# Mutational analysis of a minibinder against an ABM domain-containing protein

The target, an ABM domain-containing protein from the Bacteroidota/Chlorobiota group: MSIEYIRFKIGEEHQFNFVQAIREACKIIAAYPECLNYEIIQCEEDTTLFVWRIAWTSTDAHLNGFRKDKIFEPFYQLMQPFISFIQEMNHYNKIV

The starting 63-residue minibinder: RDEALVIIKLIHDDSPEVKEVASIAQDYFFLVAGNPKGGRKWNYYKSEKDKYYKKLIELAAAQ

The binder's first two helices meet a largely helical target surface, where charged R67, K68 and E73 surround aromatic F72 and Y76, with M89 on a nearby strand. Residues numbered 67 and above always belong to the target, and all mutations are in the binder. Every structure and outcome here is computed, and nothing has been measured. Each step modifies the current lead, initially the starting design.

Step 1. D27->E lengthens a helix 2 residue that forms a salt bridge with target K68. The model suggests that this greatly diminishes binding, and finds no reliable pose. Since the charge is unchanged, the bridge probably depends on aspartate's shorter reach.

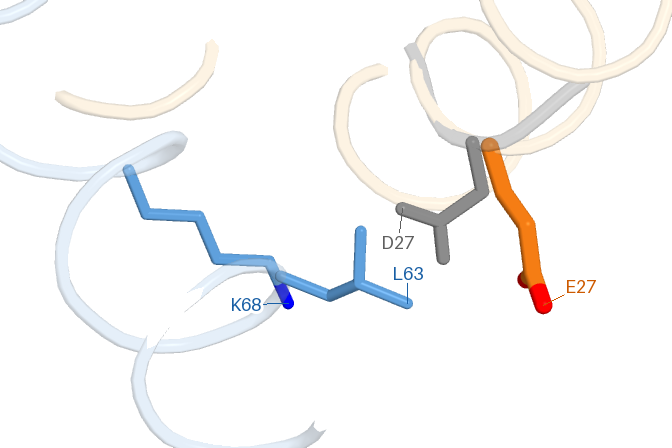
D27->E beside target L63 and K68, with the old side chain gray, the new one orange and target residues blue. The close-ups each come from a single predicted structure, whose polar contacts are dashed; a bond that most other predictions lack is treated as absent in the text.

Step 2. K9->N/G34->H replaces a helix 1 lysine, salt-bridged to target E73, and a helix 2 glycine that grazes I86 through M89. This variant is predicted to bind far less tightly than the current lead. Its placement is uncertain, and either the lost charge or crowding by histidine could be responsible.

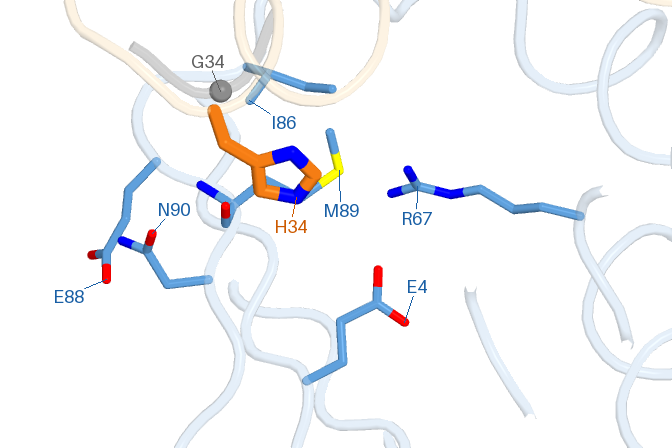
G34->H, overlaid on the earlier pose, near target R67, I86, E88 and M89.

Step 3. D13->N neutralizes a loop residue with no persistent target contact. The predicted grip tightens, and the variant becomes the current lead. N13 is likewise out of contact, so the interface does not explain the gain.

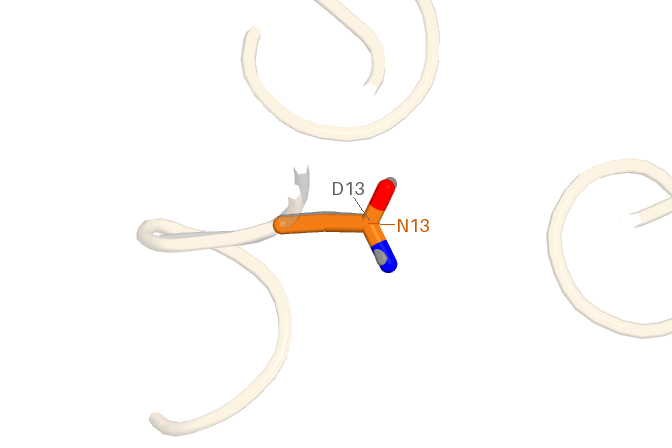
D13->N, with no target residue near enough to draw.

Step 4. K9->A truncates the lysine that lies against target E73 and pairs with its charge. The computed outcome is strongly negative for binding. Alanine makes no lasting contact, suggesting that the long, positive side chain is an important anchor.

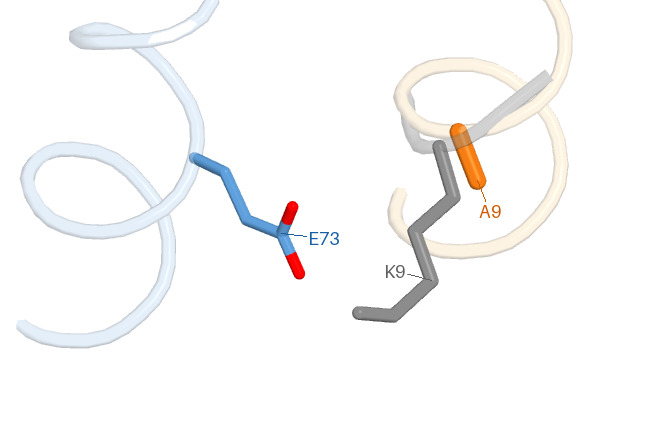
K9->A opposite target E73.

Step 5. I11->L/K49->H alters a helix 1 residue resting on target K68 and a helix 3 residue without steady contacts. The variant is predicted to outperform the current lead, and replaces it. L11 still rests on K68, H49 stays clear, and binder H12 loses its hydrogen bond to the K68 backbone. Leucine may suit the helix better, but neither mutation can be credited individually.

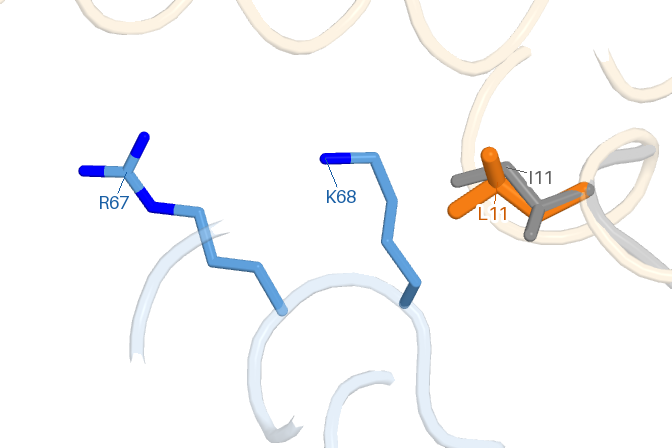
I11->L beside target R67 and K68.

Step 6. Q26->P/A33->M changes two helix 2 residues: Q26 lies against target R67 and K68, hydrogen-bonding to the former's backbone and to the latter, while A33 skims I83, I86 and M89. According to the model, binding likely falls sharply. No dependable pose emerges. Proline cannot supply glutamine's hydrogen bonds and may distort the helix, although methionine could also contribute.

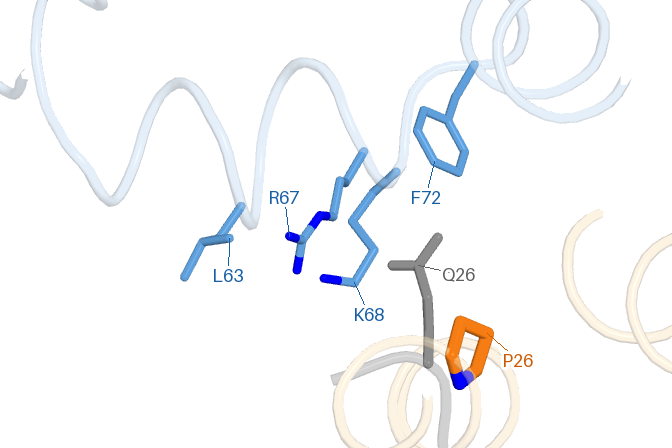
Q26->P, overlaid on the earlier pose, near target L63, R67, K68 and F72.

Step 7. L5->M/L11->P replaces the helix 1 leucines that contact target E73, Y76 and Q77 (L5) and K68 (L11). Much weaker binding than the current lead's is expected. The complex cannot be placed with confidence, plausibly because proline disrupts helix 1; methionine's effect is not separable.

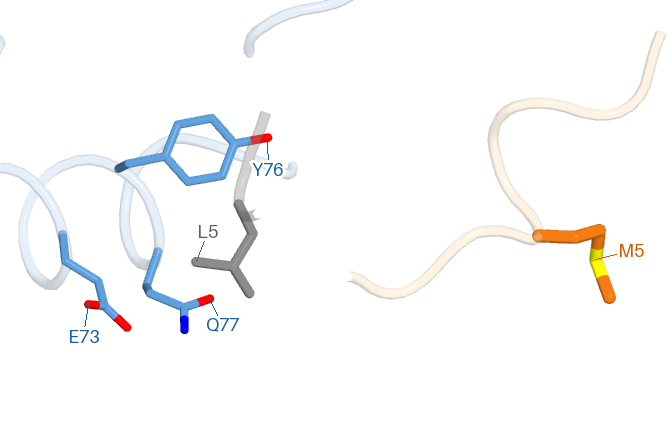
L5->M, overlaid on the earlier pose, near target E73, Y76 and Q77.

Step 8. D2->N/F30->D alters a loop aspartate hydrogen-bonded to target Y76 and a helix 2 phenylalanine nestled among R67, F72, Y76 and M89. The modelled grip loosens drastically, leaving no trustworthy pose. Placing a carboxylate in this largely nonpolar pocket is probably costly, though N2 may share the blame.

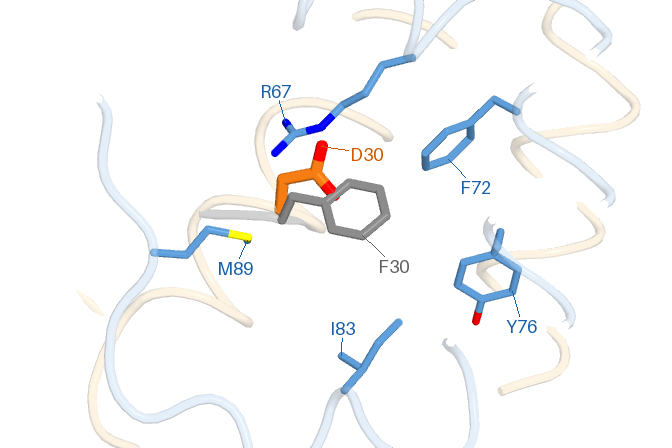
F30->D, overlaid on the earlier pose, among target R67, F72, Y76, I83 and M89.

Step 9. F30->V puts a smaller hydrophobic residue into the same target pocket. The computed effect on binding is heavily unfavorable. Valine reaches only R67, and the hydrogen bond to K68 passes from binder Q26 to S23. Hydrophobicity alone seems insufficient without a ring's bulk to reach F72, Y76 and M89.

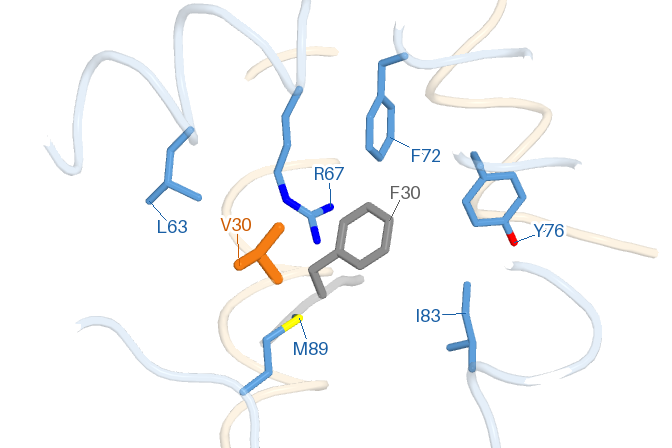
F30->V among target R67, F72, Y76 and M89.

Step 10. D2->N/D27->S removes the acids that engage target Y76 and K68, respectively. In the prediction, the variant performs far worse than the current lead. N2 merely brushes Q80, S27 makes no steady contact, and binder I8 loses Y76. New hydrogen bonds from binder H12 and S23 to K68 apparently cannot offset these losses.

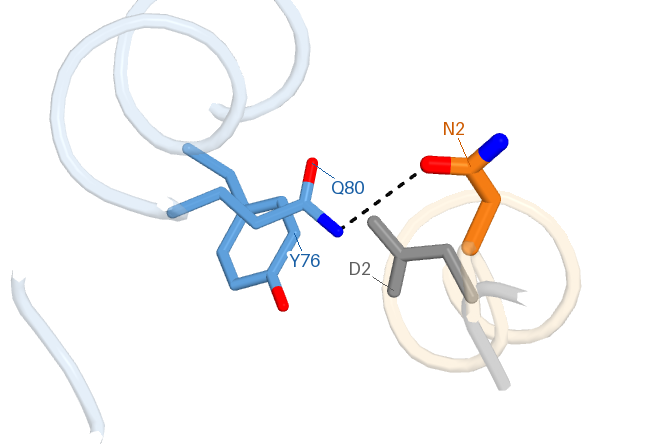
D2->N near target Y76 and Q80.

Step 11. I8->M/S23->Y changes a helix 1 residue seated on target F72, E73 and Y76 and a helix 2 serine beside K68. The model points to greatly diminished binding. Both replacements keep their partners, but binder K9 no longer packs against E73, nor H12 against D69. The altered shapes may shift helix 1, though the contacts hardly account for so large a loss.

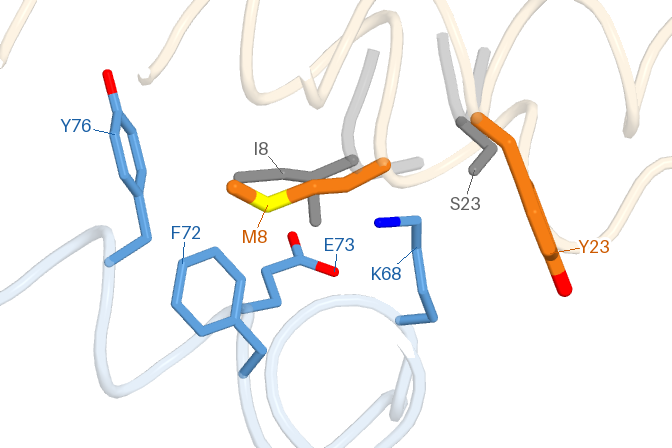
I8->M/S23->Y with target K68, F72, E73 and Y76.

Step 12. R1->I/A4->G replaces the terminal arginine, which has no stable contact, and a helix 1 alanine touching target Y76. This variant is predicted to bind more tightly, and becomes the current lead. I1 remains unengaged and G4 scarcely meets Y76, but binder F29 now lies against that ring, while Q26 stops packing against K68. Removing the methyl may let Y76 settle against F29, although neither mutation is tested alone.

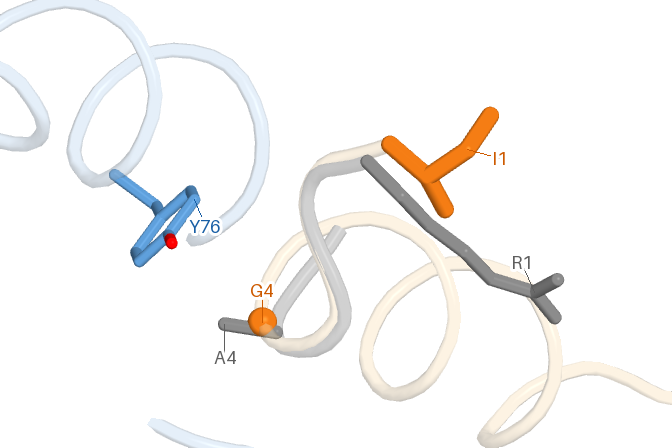
R1->I/A4->G near target Y76.

Step 13. L11->A/F29->Y shortens the leucine on target K68 and adds a hydroxyl to the helix 2 ring on Y76. The predicted grip loosens. Y29 gains a hydrogen bond to Y76, but A11 loses K68, as does binder S23, and Q26 shifts its packing from R67 to K68. The lost packing probably outweighs the new bond.

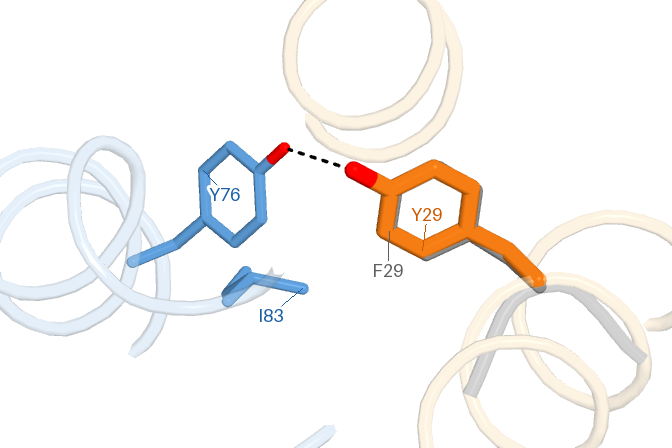
F29->Y near target Y76 and I83.

Step 14. A33->I enlarges the residue that lightly touches target I83, I86 and M89. The computed outcome is essentially flat, so the current lead stays. Isoleucine packs against all of them, suggesting that this hydrophobic edge accepts bulk without rewarding it.

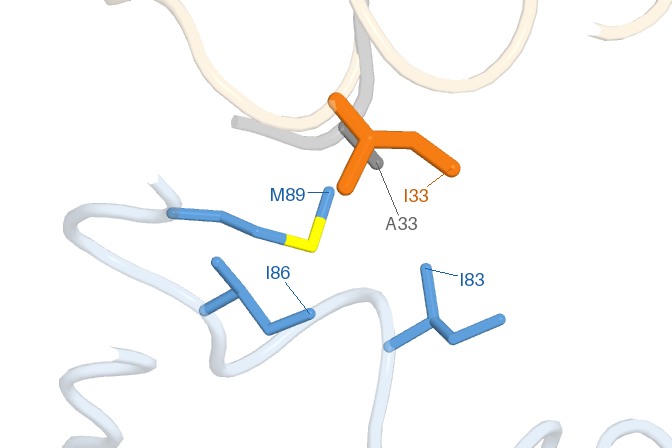
A33->I against target I83, I86 and M89.

Step 15. L11->I/Q26->D restores isoleucine beside target K68 and replaces the glutamine hydrogen-bonded to the R67 backbone. The variant is predicted to fare far worse than the current lead. I11 keeps K68, and D26 forms salt bridges with R67 and K68 but loses the backbone bond. Since isoleucine was tolerated in the starting design, D26 is the likelier cause: charge pairing may not replace that bond.

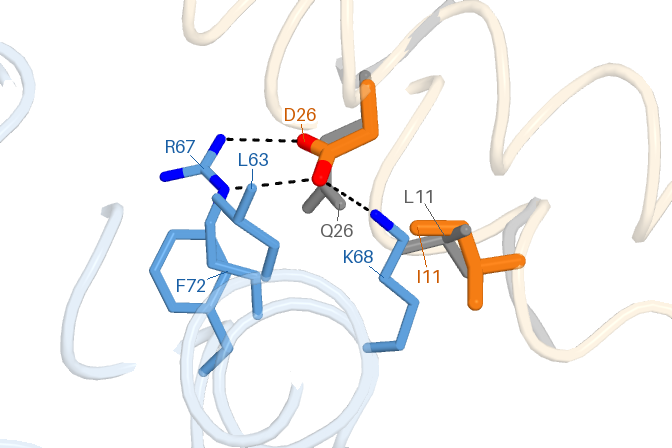
L11->I/Q26->D with target L63, R67, K68 and F72.

Step 16. K9->L/D27->S replaces the residues salt-bridged to target E73 and K68. By the model's account, binding likely drops steeply. L9 only grazes E73, S27 is disengaged, and binder L5 slips off Y76. As in steps 4 and 10, uncharged substitutes appear unable to hold these charged partners.

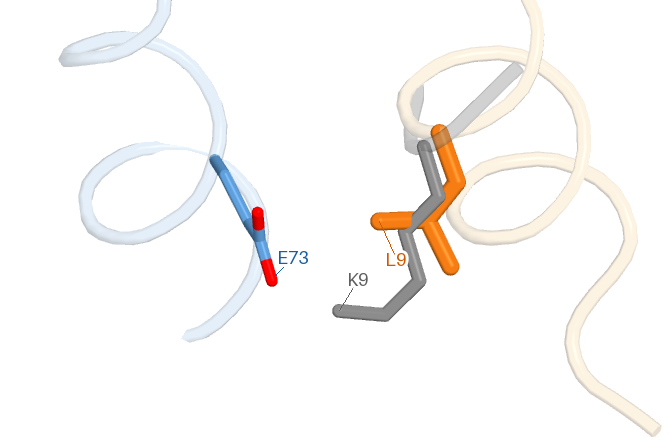
K9->L opposite target E73.

Step 17. F30->E/A33->Q introduces polar residues at the target's R67, F72, Y76 and M89 pocket and at its I83, I86 and M89 edge. The variant is expected to bind far more weakly than the current lead. E30 forms a salt bridge with R67 but abandons the rest of the pocket, and Q33 touches only I83. Consistent with steps 8 and 9, filling the pocket seems essential.

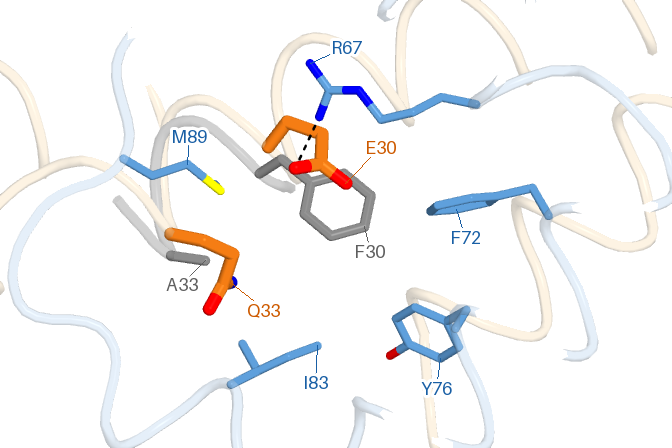
F30->E/A33->Q among target R67, F72, Y76, I83 and M89.

Step 18. L5->Q/I8->W replaces the aliphatic pair that covers target E73 and Y76, with L5 also meeting Q77 and I8 meeting F72. The modelled grip loosens severely. Q5 hydrogen-bonds to E73 and W8 extends to K70, but both leave Y76, and binder K9 loses its salt bridge. Tryptophan's bulk may displace the helix, while glutamine may compete for E73.

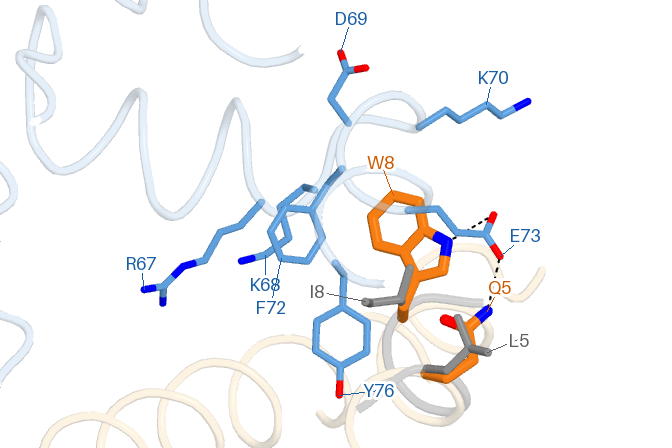
L5->Q/I8->W near target K70, F72, E73 and Y76.

The best design overall is that of step 12, carrying R1->I/A4->G/I11->L/D13->N/K49->H. It has a confidently modelled interface and is predicted to bind far better than the starting design.

Its sequence is: IDEGLVIIKLLHNDSPEVKEVASIAQDYFFLVAGNPKGGRKWNYYKSEHDKYYKKLIELAAAQ

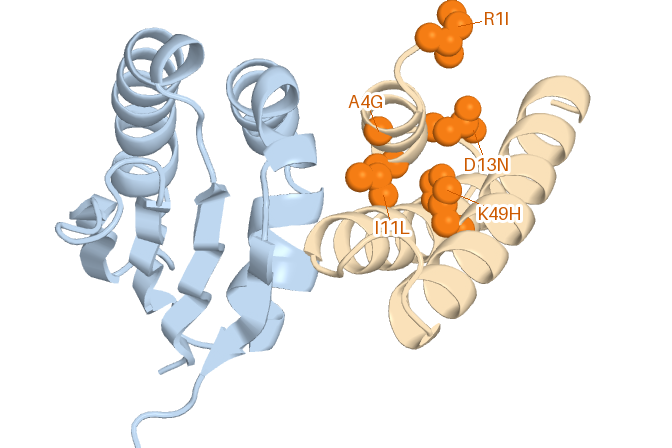
The final complex, with the target pale blue, the binder pale orange and side chains that differ from the start as orange spheres.

The predictions favor a nonpolar center flanked by precisely placed charges. Binder position 30 calls for a large aromatic residue against target F72, Y76 and M89, position 9 for a lysine reaching E73, and position 27 for aspartate, rather than glutamate, at K68. These preferences have support from single mutations. Paired mutations more tentatively favor aliphatic L5 and I8 with F29 around Y76, leucine at 11 against K68, glutamine at 26 for the R67 backbone, aspartate at 2, and small residues at 4 and 23. Position 33 accepts alanine or isoleucine.

The predictions disfavor proline within the contacting helices, small or acidic residues at 30, and loss of either salt bridge. They also caution against trading existing packing for new polar contacts, which repeatedly appear in variants computed to bind less well.